Client: How does a small protein grip a patch of oily side chains lying between a helix and an open strand edge, with charges around its rim? My target is a Bacteroides polymerase nucleotidyl transferase domain-containing protein, and my binder has 94 residues.

Target: MQKVLLNEVVDYLHKAYPDASIGVGGSVASGTYTADSDVDILFQREGFQKDFLMSFFCKGIKVSIFGISKNGLLQRERNILLNYRNMPISFISSVAVIYDDKELIVDLKSFVRDMVERRKILRYILIDELKVNIRNQLQLAPTSYLETKKRVYAIIDKMISLFYLKFHAGRIVQKQEGRNPYTVIKNDDYMLYEKLKESLPYCSETYYQVKCIFENYIQYMY

Starting binder: MDRKKEIEKIKEKYNIKFEFDGFDDDEISDLFVFMGEFIDYIEDEYGDDDYDEVIKEAKEEYKEELGLDDEEIDDYFDFIIVFLPMYKFLLKQI

Consultant: It must cover the oily surface while satisfying the polar groups. Your binder's first strand pairs with target L53, S55 and F57, and its fourth helix lies across the patch. Every structure and binding outcome here is a computed prediction, with nothing measured.

Client: Binder M86, in that helix, touches target V9, L13, M54, F56 and I65. After M86→Y, does binding go down?

Consultant: Yes, predicted binding falls sharply, and the mutant has no reliable pose. A rigid ring with a polar hydroxyl probably fits this oily hollow poorly.

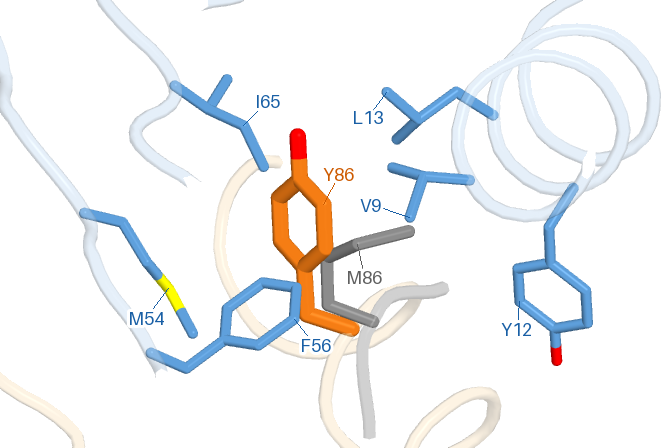
M86→Y near target V9, L13, M54, F56 and I65, with the old side chain gray, the new one orange and target residues blue. Dashes in these pictures mark polar contacts in a single prediction; only those that persist from model to model count as bonds in the text.

Client: Binder E19, in the first strand, touches target L53 and hydrogen-bonds to it backbone to backbone. Is E19→L better, worse or the same?

Consultant: Far worse in the prediction, with no credible placement. Leucine could make the same backbone bond, so the contacts don't explain the loss.

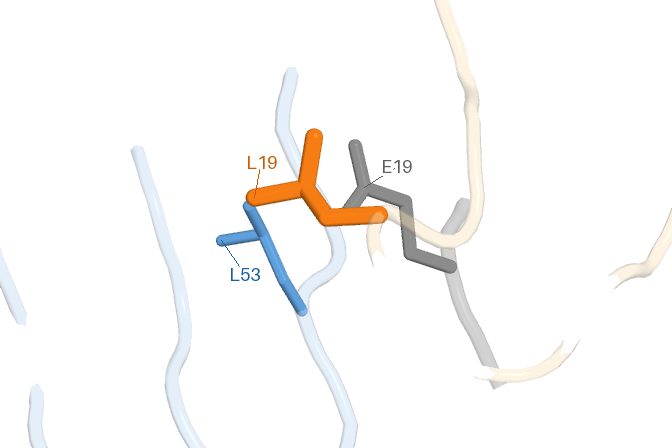
E19→L beside target L53, overlaid on the parent's pose.

Client: Binder V82 rests against target F48 and F52. Would V82→K be preferred over the parent sequence?

Consultant: No, the parent is expected to bind much better, and the mutant's position is uncertain. Burying a charge among phenylalanines is likely too costly.

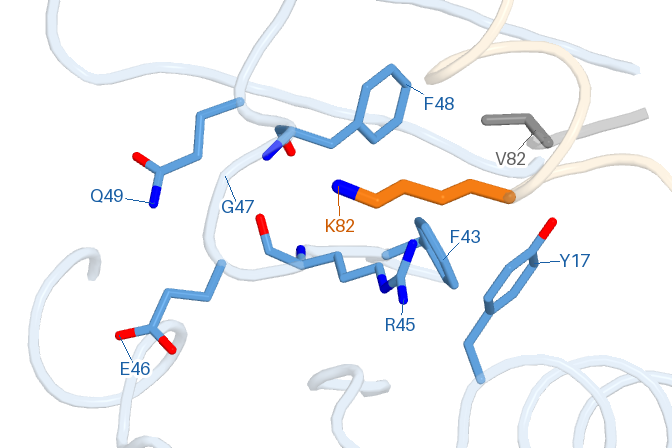
V82→K overlaid on the parent's pose, near target Y17, F43, R45 and F48.

Client: Return to binder M86, in its hydrophobic hollow. Tell me what M86→I does to affinity.

Consultant: It raises predicted affinity, so this mutant becomes the parent sequence. Isoleucine gives up target V9 but keeps L13, M54, F56 and I65, while binder F89 gains target C58. A compact, less flexible side chain may seat the helix better.

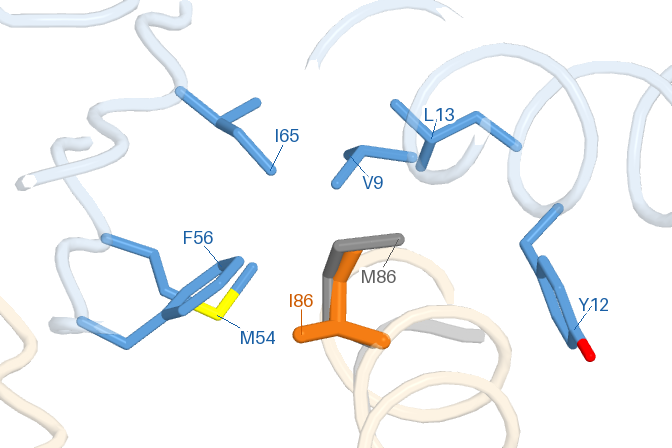
M86→I among target V9, L13, M54, F56 and I65.

Client: Binder I81 leans on target Y17 and hydrogen-bonds to it through its backbone. After I81→D, does binding drop?

Consultant: No, modelled binding improves, and the mutation is kept. Aspartate hydrogen-bonds to target Y17, touches F48 and forms a salt bridge with R45, which binder D52 gives up. This rim position seems able to exploit the nearby positive charge.

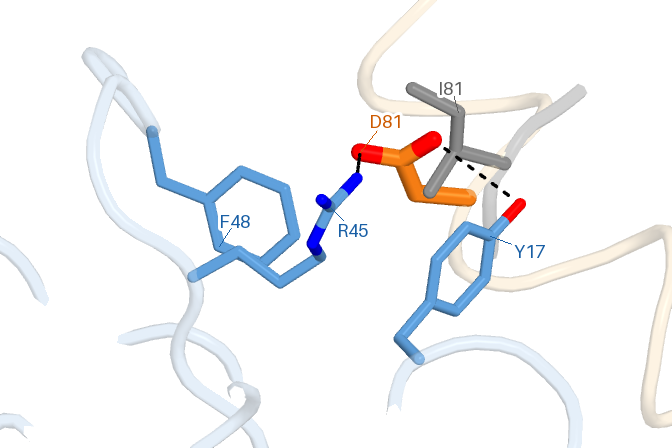
I81→D with target Y17, R45 and F48.

Client: Binder E65, in the third helix, has no lasting contact, D78 touches target F48, and D81 engages target Y17, R45 and F48. Is E65→K with D78→Q and D81→I better, worse or the same?

Consultant: Better, by prediction, and this becomes the parent sequence. Q78 keeps target F48 and adds hydrogen bonds to the backbone of Q49 and K50. I81 trades the salt bridge for nonpolar contact with target Y17 and F48, and K65 stays out of contact. Glutamine can donate hydrogen bonds where aspartate cannot, which may help, but no mutation here can be credited alone.

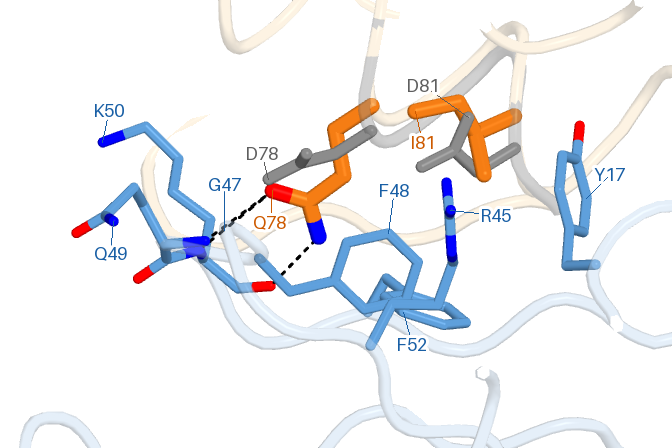
D78→Q and D81→I near target Y17, R45, F48, Q49 and K50.

Client: Binder L90, late in the fourth helix, sits on target F56. Would L90→Q be preferred?

Consultant: No, the predictions strongly favor the parent. Glutamine still reaches target F56, but binder F89 loses that ring, and binder Y14 and P85 lose target C58 and Y12 respectively. A polar amide probably unsettles this hydrophobic cluster.

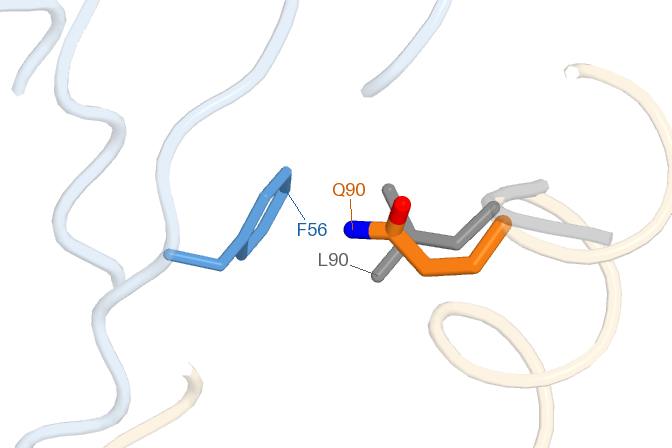
L90→Q beside target F56.

Client: Binder E71, early in that helix, forms a salt bridge with target K50. What does E71→Q do to affinity?

Consultant: It leaves computed affinity about level, so the parent stays. Glutamine only grazes target Q49 and K50. The bridge appears dispensable, perhaps because binder D75 also pairs with that lysine.

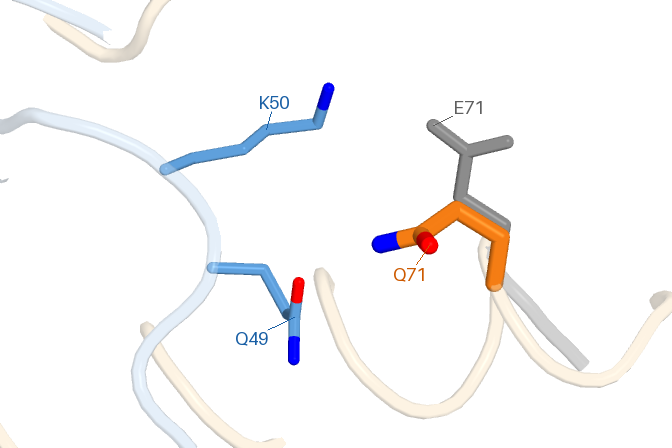
E71→Q near target Q49 and K50.

Client: Binder Y14, in the first helix, touches target C58 and makes a backbone hydrogen bond with F57. After Y14→T, does binding weaken?

Consultant: No, it is predicted to hold about steady, and Y14 stays. Threonine keeps the backbone bond but loses target C58. Binder Q93 picks that up and binder I16 meets target M54 and F56, possibly compensating.

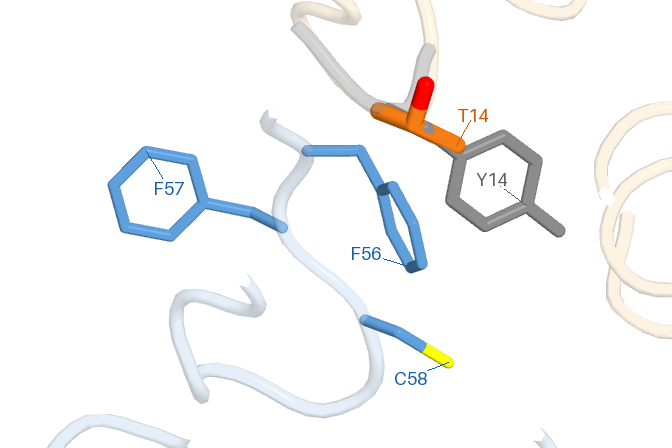
Y14→T beside target F56, F57 and C58.

Client: Is Y14→M, replacing the same ring against target C58, better, worse or the same?

Consultant: About the same in the model, so the parent is unchanged. Again the backbone bond survives and binder Q93 takes over target C58, suggesting the ring is not essential.

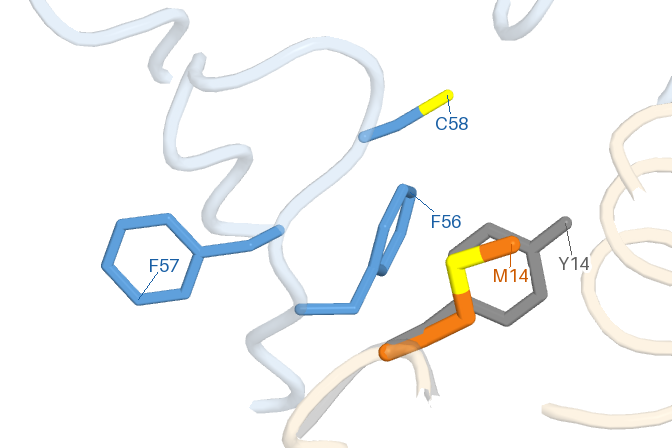
Y14→M beside target F56, F57 and C58.

Client: Binder F18, on the strand, touches target F52 and M54. Binder I86 fills the hollow, and L90 meets target F56. Would F18→W with I86→G and L90→A be preferred?

Consultant: No, the parent should bind far better by prediction, and no dependable complex emerges. Glycine and alanine remove hydrophobic bulk, glycine can weaken a helix, and tryptophan may crowd the strand, but their shares can't be separated.

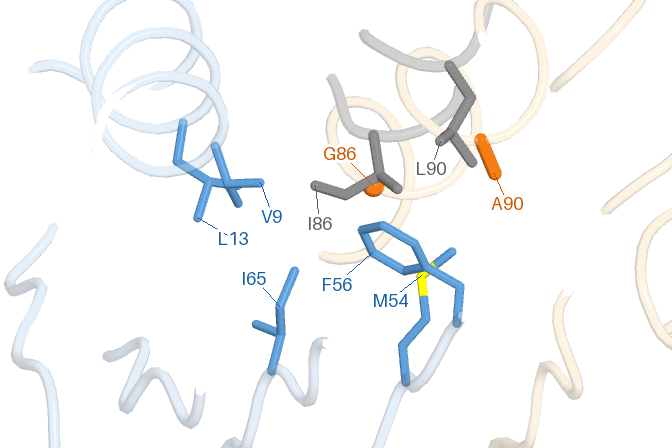
I86→G and L90→A with target V9, L13, M54, F56 and I65.

Client: Back at binder Y14, beside target F57 and C58, what does Y14→I do to affinity?

Consultant: It lowers predicted affinity greatly. Isoleucine keeps the backbone bond and touches target F56, while far away binder F23 loses its contact with target K50, and E71 and D75 their salt bridges to it. The binder may shift, but the local contacts don't say why: branched threonine and oily methionine are both tolerated.

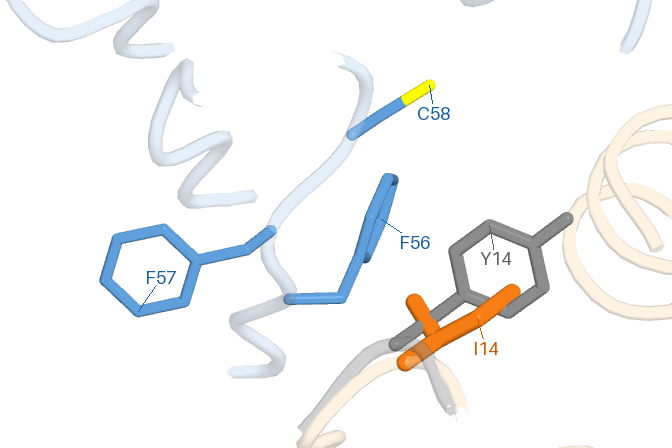
Y14→I beside target F56, F57 and C58.

Client: Binder I16, in a loop, brushes target S55 and F56. Binder F18 covers target F52 and M54, and Q78 touches target F48 and bonds to the Q49 and K50 backbone. After I16→L, F18→H and Q78→R, does binding go down?

Consultant: Yes, steeply, according to the prediction. L16 reaches target M54 and F56, but H18 hardly meets L53 and M54. R78 lies along target F48, K50 and F52 without the hydrogen bonds. Lost strand packing or a positive charge beside the lysine could be responsible.

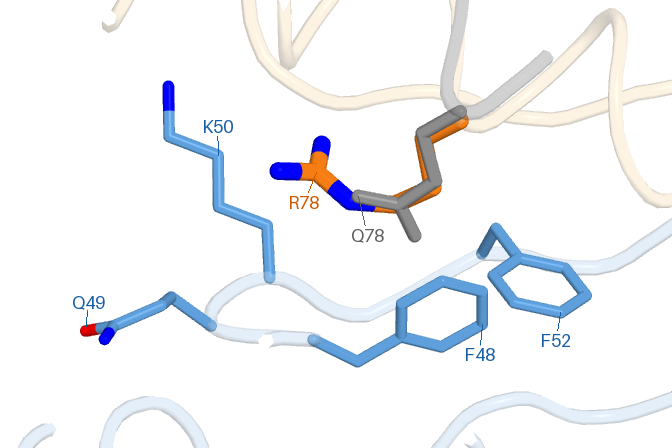
Q78→R near target F48, Q49, K50 and F52.

Client: Binder K88, in the fourth helix, lies against target Y12. Is K88→R better, worse or the same?

Consultant: Much the same as modelled, so K88 stays. Arginine keeps that contact, and binder D74 gains a hydrogen bond to target Q49. Either long, basic side chain seems able to lie along the ring.

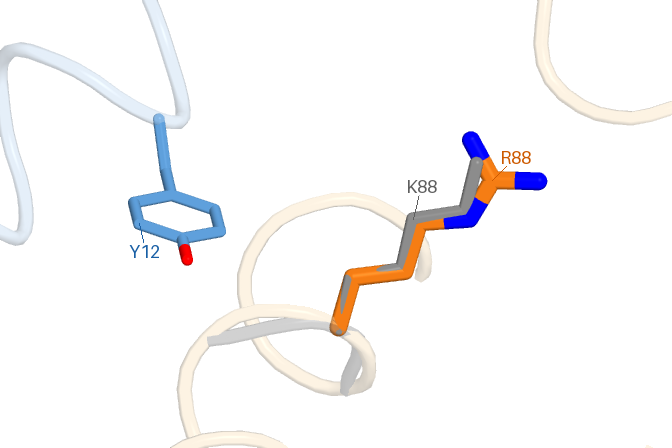
K88→R against target Y12.

Client: Binder I16 only skims target S55 and F56. Would I16→L alone be preferred?

Consultant: No, neither is expected to bind clearly better, and the parent stands. Leucine settles against target M54 and F56, but binder V82 loses M54, perhaps an even trade. That points to F18→H, Q78→R or their combination with it as the cause of the earlier loss.

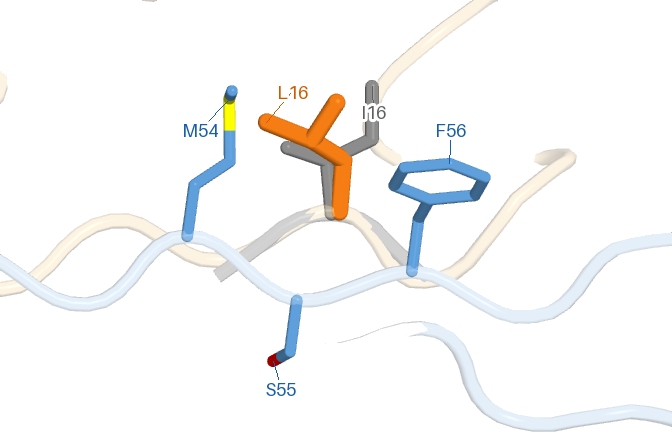
I16→L near target M54, S55 and F56.

Client: Binder I81 contacts target Y17 and F48, L90 contacts target F56, and Q93 just reaches target C58 and K59. What do I81→R, L90→V and Q93→E do to affinity?

Consultant: Together they cut predicted affinity severely, leaving no trustworthy pose. Arginine may repel target R45 and valine may cover F56 poorly, though neither effect is isolated.

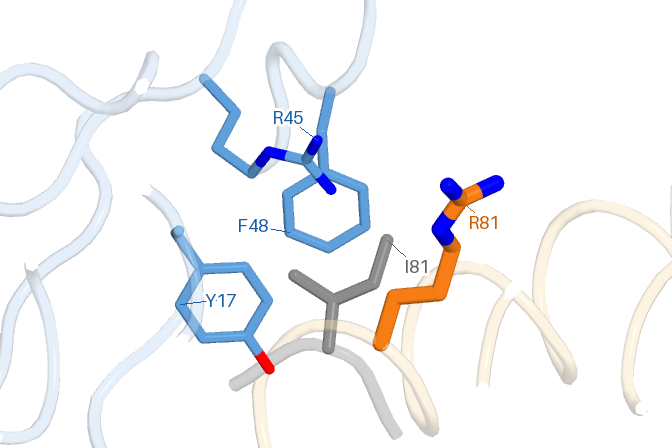
I81→R near target Y17, R45 and F48.

Client: Binder I86 touches target L13, M54, F56 and I65. After I86→W, does binding fall?

Consultant: Yes, the computed drop is large. Tryptophan keeps those contacts and adds target V9, but binder V82 loses target M54 and binder F89 loses target C58. As with tyrosine, the ring is probably too bulky, and may prop the helix away.

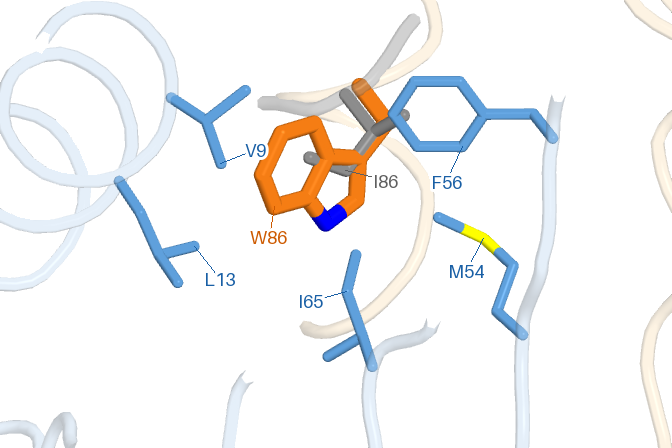
I86→W among target V9, L13, M54, F56 and I65.

Client: Binder F20, on the strand, touches target K50 and F52. Binder D44, in a loop, has no stable contact, and D75 forms a salt bridge with target K50. Is F20→H with D44→E and D75→N better, worse or the same?

Consultant: Worse, as predicted, though less drastically. H20 keeps its partners, E44 stays clear, and N75 scarcely reaches target K50. Some packing is gained elsewhere, but binder F23, Q78 and V82 lose their links to target K50, Q49 and F48 respectively. The grip on that region seems loosened, with no single mutation provably at fault.

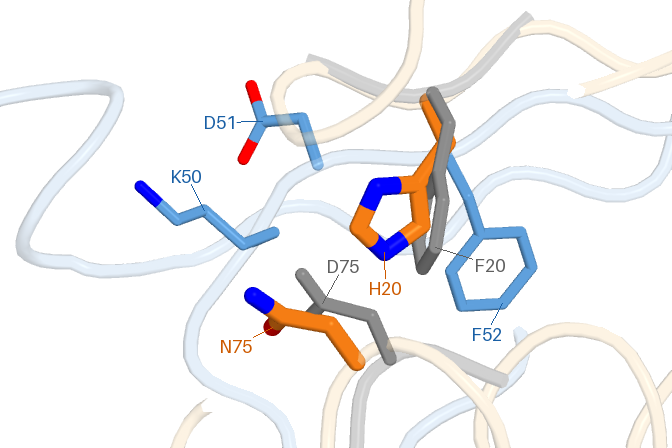
F20→H and D75→N near target K50, D51 and F52.

Client: Which design comes out best overall?

Consultant: The parent sequence carrying E65→K, D78→Q and M86→I, with position 81 back at isoleucine. It is predicted to bind far better than the start, with a confidently modelled interface.

Final binder: MDRKKEIEKIKEKYNIKFEFDGFDDDEISDLFVFMGEFIDYIEDEYGDDDYDEVIKEAKEEYKEKLGLDDEEIDDYFQFIIVFLPIYKFLLKQI

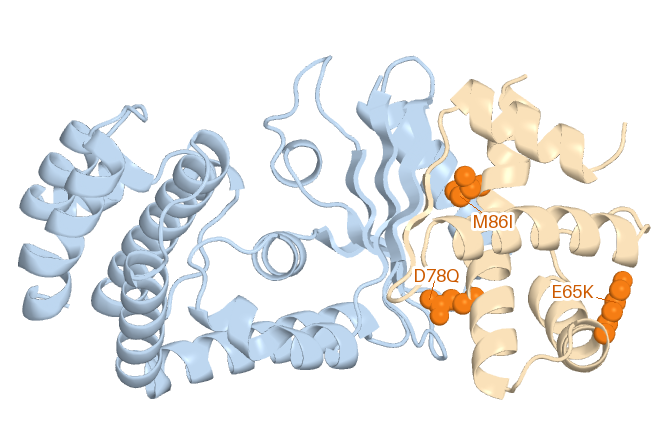
The final complex, with the target pale blue, the binder pale orange and side chains that differ from the start as orange spheres.

Client: So what does this target want from a binder?

Consultant: The predictions favor a strand paired with target D51, L53, S55 and F57, beside a helix covering the hydrophobic patch. On the binder, position 86 suits a medium aliphatic side chain, isoleucine over methionine, while V82 and L90 do best left nonpolar. Binder F18, F20, P85 and F89 complete the cover, though none is tested alone.

At the rim, the favored design has binder Q78 bonding to the target backbone and D75 pairing with target K50. Binder position 81 can take isoleucine or aspartate, and positions 16, 71 and 88 tolerate the conservative swaps tried. The predictions argue against large rings at binder position 86, lysine at 82 and glutamine at 90. They also disfavor leucine at 19 and isoleucine at 14, even though both positions bond to the target through their backbones.